# Minibinder mutations against a VOC domain-containing protein

The target is a VOC domain-containing protein.

Target sequence: MQQRVHFTTLATADLDAARSFYCDGLGWTPLLDVPGEILFFQIGPGAVLGLYDATSFDGDLGRPPREHDLGSVTLAHNVDDAAAVDAMFAATLAAGATPIKTPQRTSFGGYHAHIADPNGVIWEICHNPGWSVDDDGTVRLT

Starting binder sequence: MSRRSRAAERRRAFLRRIYPKVLEWVERMRAAGEPSLTLPNGRVADLTPEVLDGIEERMRRRLRQ

A model of the two together, with the target as the first chain:
Amino acid sequence: MQQRVHFTTLATADLDAARSFYCDGLGWTPLLDVPGEILFFQIGPGAVLGLYDATSFDGDLGRPPREHDLGSVTLAHNVDDAAAVDAMFAATLAAGATPIKTPQRTSFGGYHAHIADPNGVIWEICHNPGWSVDDDGTVRLT
Amino acid sequence: MSRRSRAAERRRAFLRRIYPKVLEWVERMRAAGEPSLTLPNGRVADLTPEVLDGIEERMRRRLRQ
């Protein structure tokens, strides 16, 4: 298996709330929007984030519906400085995010915040000195 | 009392501890001026007084519930 992940798929309890948050609130454009079933977002070259109806997600795994805890995984959005972390934190709250951790310095010389989307997906909004993100979204260690 | 009910109580207790910290952050942003950024979709997000007031109102409303 090559060192690639093409699709990351998250069980999503409320797709309408997800659409409101990512599309209306953050201005994201879906790659595909199938109401009641799935949202796909192209989040980089060869990388898709899928928000999949939680009942359908469990059905595809051949199991009965269950509660999903998304708190064991974080997604991260890197920004250029501390002021950008503050502005993005505010923008996600205005879009309907729940705060988890306010913007603050890290022990590694960075600055970050954490929020949850309406379905409990945890995002880290971070500025990490020594890391960069290219215009095409490629992460580099500097 | 169900497992779901206990989980909801822990979440509520956690949020009641976080909301005051967000209010403290709002006060720091008011003192520091108006940071802004261009979002990945090209939109500009500004920490205007109106944005900060909206966040403060929402946090205070949640604390009263």
């Amino acid at each position: 298996m090559q060192q690639r992940v093409h699709f990351t798929t998250l069980a999503t309890a409320d797709l309408d709330a997800a659409r409101s948050f990512y599309c209306d609130g953050l201005g994201w454009t879906p790659l595909l929007d199938v109401p009641g079933e799935i949202l796909f977002f192209q989040i980089g070259p060869g990388a898709v984030l899928g928000l999949y109806d939680a009942t359908s997600f469990d059905g595809d795994l051949g199991r009965p519906p269950r509660e999903h805890d998304l708190g064991s995984v974080t997604l991260a959005h890197n920004v250029d400085d501390a002021a950008a972390v503050d502005a993005m934190f505010a923008a996600t709250l205005a879009a309907g995010a729940t705060p988890i951790k306010t913007p603050q310095r890290t022990s590694f010389g960075g600055y970050h915040a954490h929020i949850a989307d309406p379905n409990g997906v945890i995002w880290e909004i971070c500025h990490n000195p020594g890391w960069s993100v290219d215009d095409d979204g490629t992460v580099r260690l500097t | 009392m169900s497992r779901r009910s206990r989980a909801a109580e822990r979440r509520r207790a956690f949020l009641r501890r976080i909301y005051p910290k967000v209010l403290e952050w709002v006060e720091r942003m008011r003192a520091a001026g108006e940071p802004s950024l261009t979002l990945p979709n090209g939109r500009v997000a500004d920490l205007t007084p109106e944005v900060l007031d909206g966040i403060e109102e929402r946090m205070r409303r949640r604390l009263r519930q």

Nothing here is measured; all structures and outcomes are computed predictions.

## Y19A

Should we worry that Y19A might wreck binding? No, predicted binding stays about the same. The binder's first helix gives up its contact between Y19 and target P99, so that ring seems dispensable. The starting design remains the current lead.

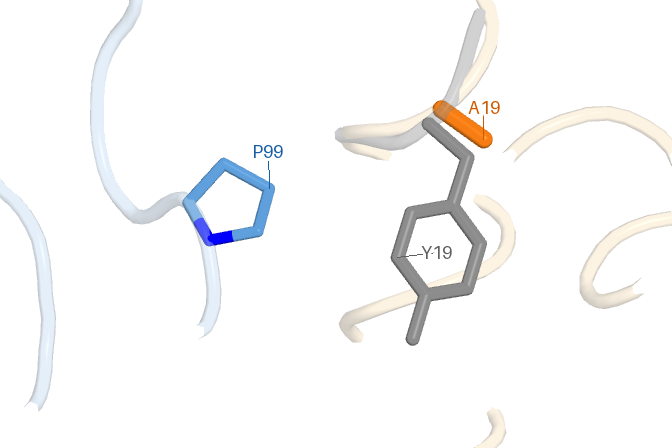
Y19A beside target P99, with the old side chain gray, the new one orange and target residues blue. Only one of the repeated predictions is pictured each time, with dashes for its possible hydrogen bonds; the text counts only contacts that most of the models share.

## W25E

How does W25E alter the way the binder recognises the target? Predicted recognition worsens, and the mutation is dropped. From the first helix, W25 hydrogen-bonds to target D86 and lies against F89, A90, T102 and P103. Glutamate packs against only the last two and puts a negative charge near D86. Lost packing and repulsion probably outweigh gains such as a salt bridge from binder R28 to D86.

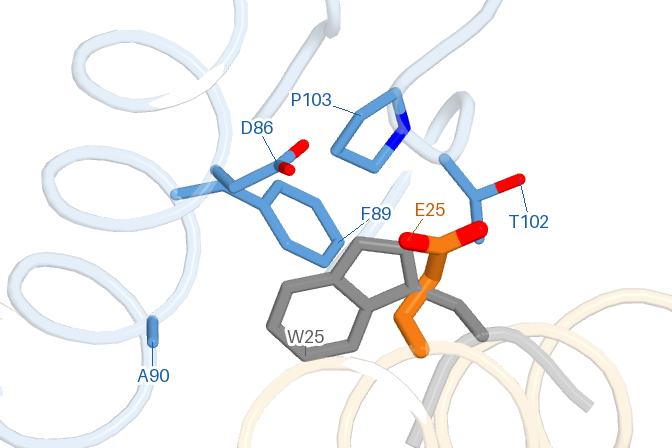
W25E with target D86, F89, A90, T102 and P103.

## I18Q and L47I

Is the variant with I18Q and L47I a stronger or weaker binder than the current lead? It is predicted to be stronger and becomes the current lead. In the first helix, Q18 keeps target I100 but leaves P99. Loop residue I47 meets target D86, A87 and A90 as leucine does, while binder I55 gains target L93. These small shifts do not reveal which mutation helps.

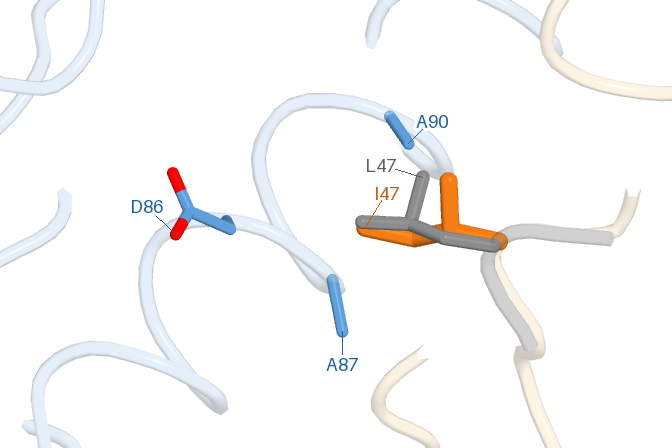
L47I with target D86, A87 and A90.

## L15N, I47Y and M59L

Is there reason to fear that L15N, I47Y and M59L will spoil binding? Yes, predicted binding is far worse, and none is kept. The model cannot place this variant reliably. Binder L15 and M59 only graze the target in the current lead, whereas I47 sits against a target helix. Tyrosine may be too bulky there, but its effect is not isolated.

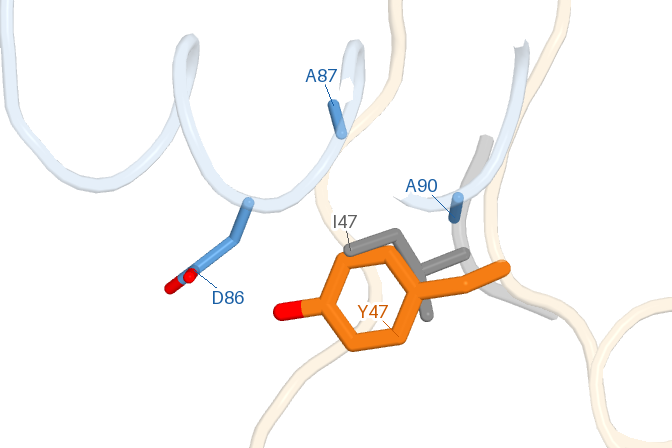
I47Y with target D86, A87 and A90.

## M29L, P35V and R58L

What do M29L, P35V and R58L do to recognition? It worsens in the prediction, so the current lead stands. Binder L29 still meets target D86, while V35 in the loop keeps target A87 but loses A83. In the second helix, leucine cannot replace R58's hydrogen bonds to the target backbone at L93 and A97. Any of the three mutations could contribute.

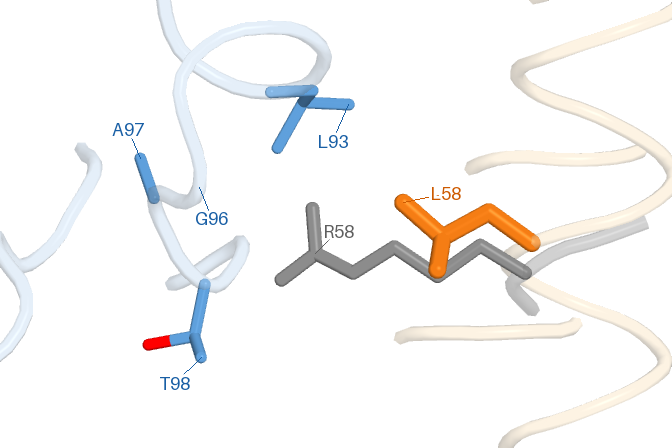
R58L with target L93, G96, A97 and T98.

## Q18M

Does Q18M make a stronger or weaker binder than the current lead? A weaker one is predicted, so Q18 stays. Methionine keeps target I100 and also reaches K101, so the contacts do not explain the decline. A polar side chain may simply suit this spot better.

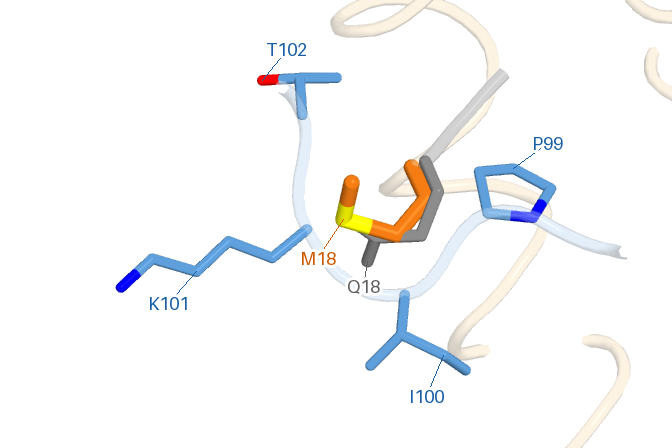
Q18M with target P99, I100, K101 and T102.

## L15Q

Should L15Q raise concern about binding? No, the model suggests little change, and the current lead keeps L15. This first-helix leucine only brushes target T98, P99 and I100. Glutamine settles against T98, while binder R4 loses its packing against target E67. Position 15 appears to tolerate a polar side chain.

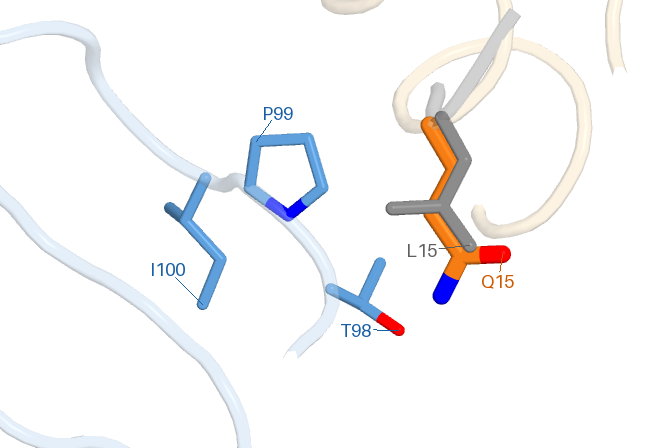
L15Q with target T98, P99 and I100.

## V22I, L39A and A45K

How do V22I, L39A and A45K affect recognition? Predicted recognition falls sharply, and the variant is set aside. In the current lead, binder V22 rests on target P99 and T102. On the binder's strands, L39 skims target L26, and A45 skims target A87 and A91. With no dependable bound structure for the variant, the cause remains open.

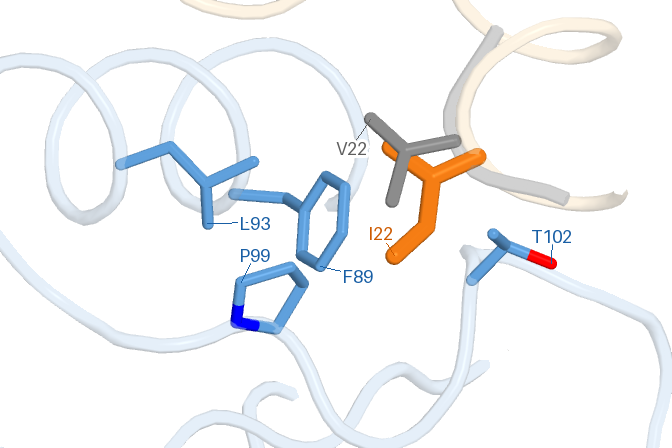
V22I with target F89, L93, P99 and T102.

## V22L

Which better describes the V22L variant, stronger or weaker than the current lead? Stronger, by prediction, and it takes over. The longer side chain trades target P99 and T102 for F89, plausibly a good hydrophobic partner. Binder M59 picks up target P99 and binder R62 hydrogen-bonds to target T98, although binder R4 and Q18 lose target E67 and I100, respectively.

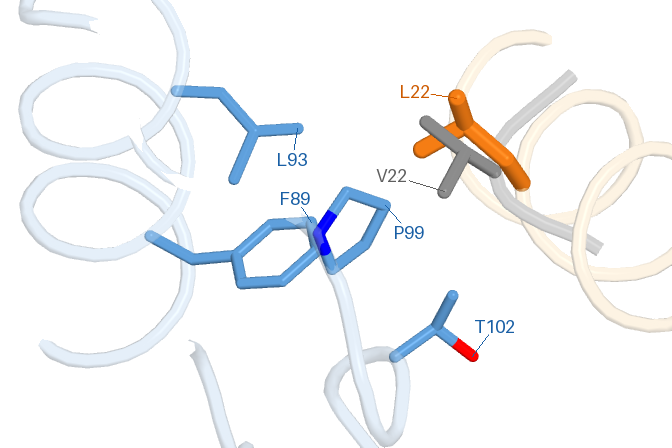
V22L with target F89, L93, P99 and T102.

## N41S

Need we worry about N41S harming binding? Yes, binding is predicted to be much worse, so N41 stays. This loop asparagine rests against target G27, whereas the shorter serine makes no lasting contact. Binder L39 also loses target L26, and binder R43 loses its hydrogen bond to the backbone of target G25. Asparagine may hold this whole stretch in place.

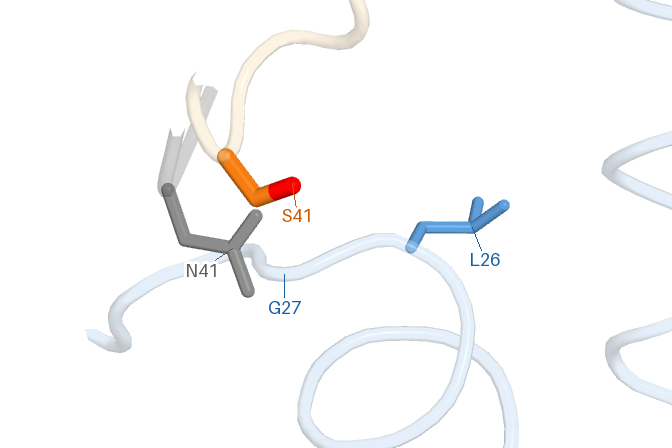
N41S with target L26 and G27.

## M29E and V51A

How does recognition respond to M29E and V51A? It is predicted to worsen greatly, and neither is kept. Like methionine, binder E29 lies against target D86, but it now brings two negative charges together. In the second helix, A51 loses valine's faint contact with target A90, and the binder shifts on the target. Repulsion is a likely cause, echoing W25E, though V51A may contribute.

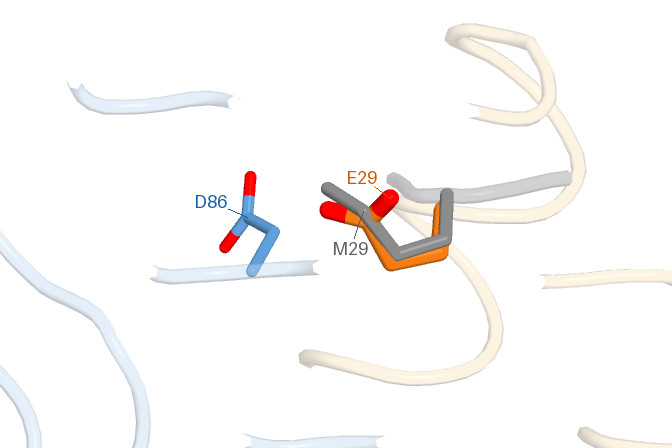
M29E with target D86.

## L37K

Is the L37K variant stronger or weaker than the current lead? It is modelled as weaker and is dropped. On the first strand, L37 covers target A87 and M88. Lysine moves to target A83 and A84 and forms a salt bridge with D81, while binder N41 loses target G27. The new charge pair apparently cannot repay the disturbed packing.

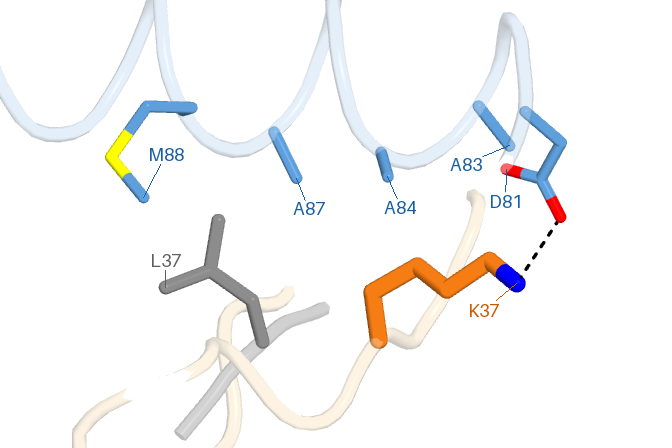
L37K with target D81, A83, A84, A87 and M88.

## L37T, I47L and R58N

Should we fear for binding with L37T, I47L and R58N? No, predicted binding improves, making this the current lead. Binder T37 keeps target A87 and M88, and binder L39 gains M88 too. The restored L47 meets target D86 and A90, while N58, like the arginine it replaces, only grazes target L93. No single mutation can take the credit.

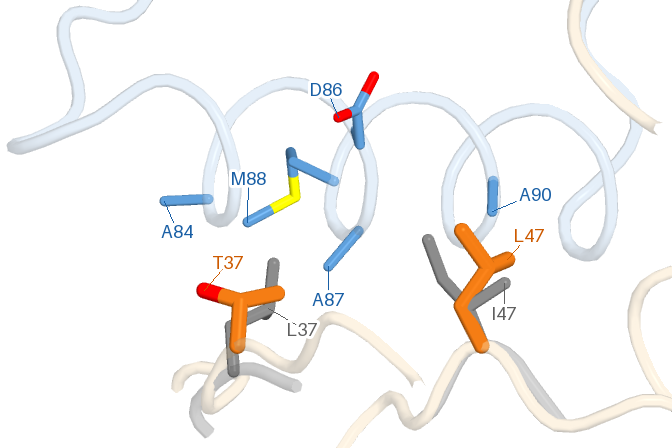
I47L and L37T with target A84, D86, A87, M88 and A90.

## R28E

How does R28E change recognition of the target? Predicted recognition is far poorer, so R28 stays. This first-helix arginine hydrogen-bonds to target Y111 and the backbone of P103, whereas glutamate finds no steady partner. The lost bonds may matter, as may another negative charge in the neighbourhood of target D86.

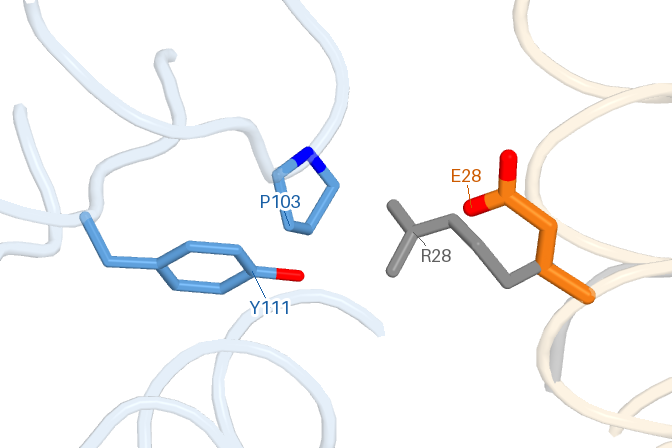
R28E with target P103 and Y111.

## R3K and T37A

Do R3K and T37A give a stronger or weaker binder than the current lead? A much weaker one is predicted, and both are discarded. Binder K3 loses arginine's salt bridge to target E67, and binder A37 moves from target A87 and M88 to A83 and A84. Binder R43 also loses its bond to target G25. The move resembles L37K, but either mutation could be responsible.

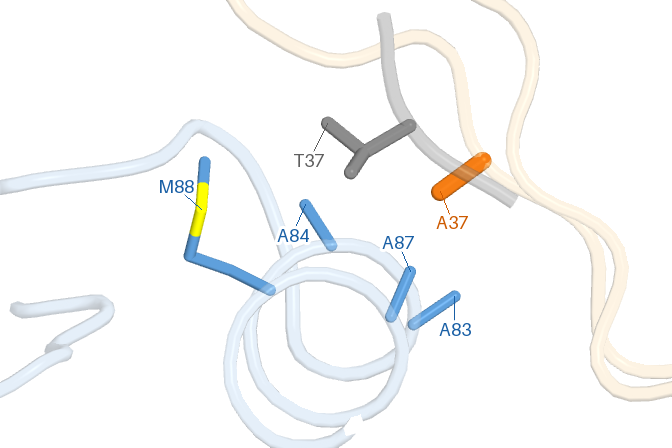
T37A with target A83, A84, A87 and M88.

## L22V

Is L22V cause for concern about binding? No, it is predicted to enhance binding and is carried forward. Valine leaves target F89 for P99 and T102, while binder Q18 and Y19 regain target I100 and P99. Binder R28 loses its hydrogen bonds to the target, suggesting they are not essential. Since the opposite swap helps earlier, the preference may depend on the intervening mutations at 37, 47 and 58.

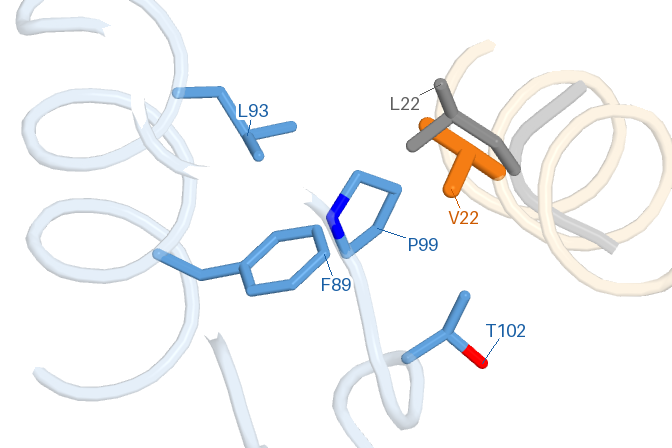
L22V with target F89, L93, P99 and T102.

## What this target wants from a binder

The L22V variant is the best design overall and is predicted to be far better than the start, from which it differs by I18Q, L37T and R58N.

Final binder sequence: MSRRSRAAERRRAFLRRQYPKVLEWVERMRAAGEPSTTLPNGRVADLTPEVLDGIEENMRRRLRQ

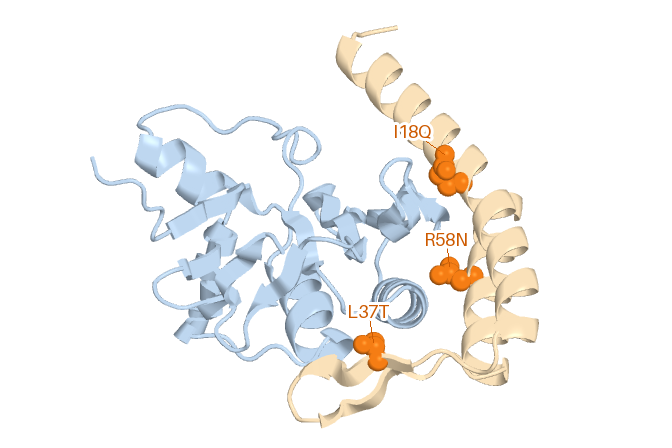
The final complex, with the target pale blue, the binder pale orange and side chains that differ from the start as orange spheres.

The predictions favor a large aromatic at binder position 25, where tryptophan spans target D86, F89, A90, T102 and P103. Around it they favor aliphatic packing: valine or leucine at 22, depending on context, and leucine or isoleucine at 47. Binder position 37 does well with threonine or leucine against target A87 and M88, and position 41 with asparagine at target G27. Glutamine is preferred to methionine at 18, while 15 and 19 each tolerate a substitution.

The predictions argue against glutamate at binder positions 25 and 28, and probably 29, around target D86. They also disfavor shortening N41 to serine, and side chains at 37 that drift away from target A87 and M88, even in exchange for a salt bridge.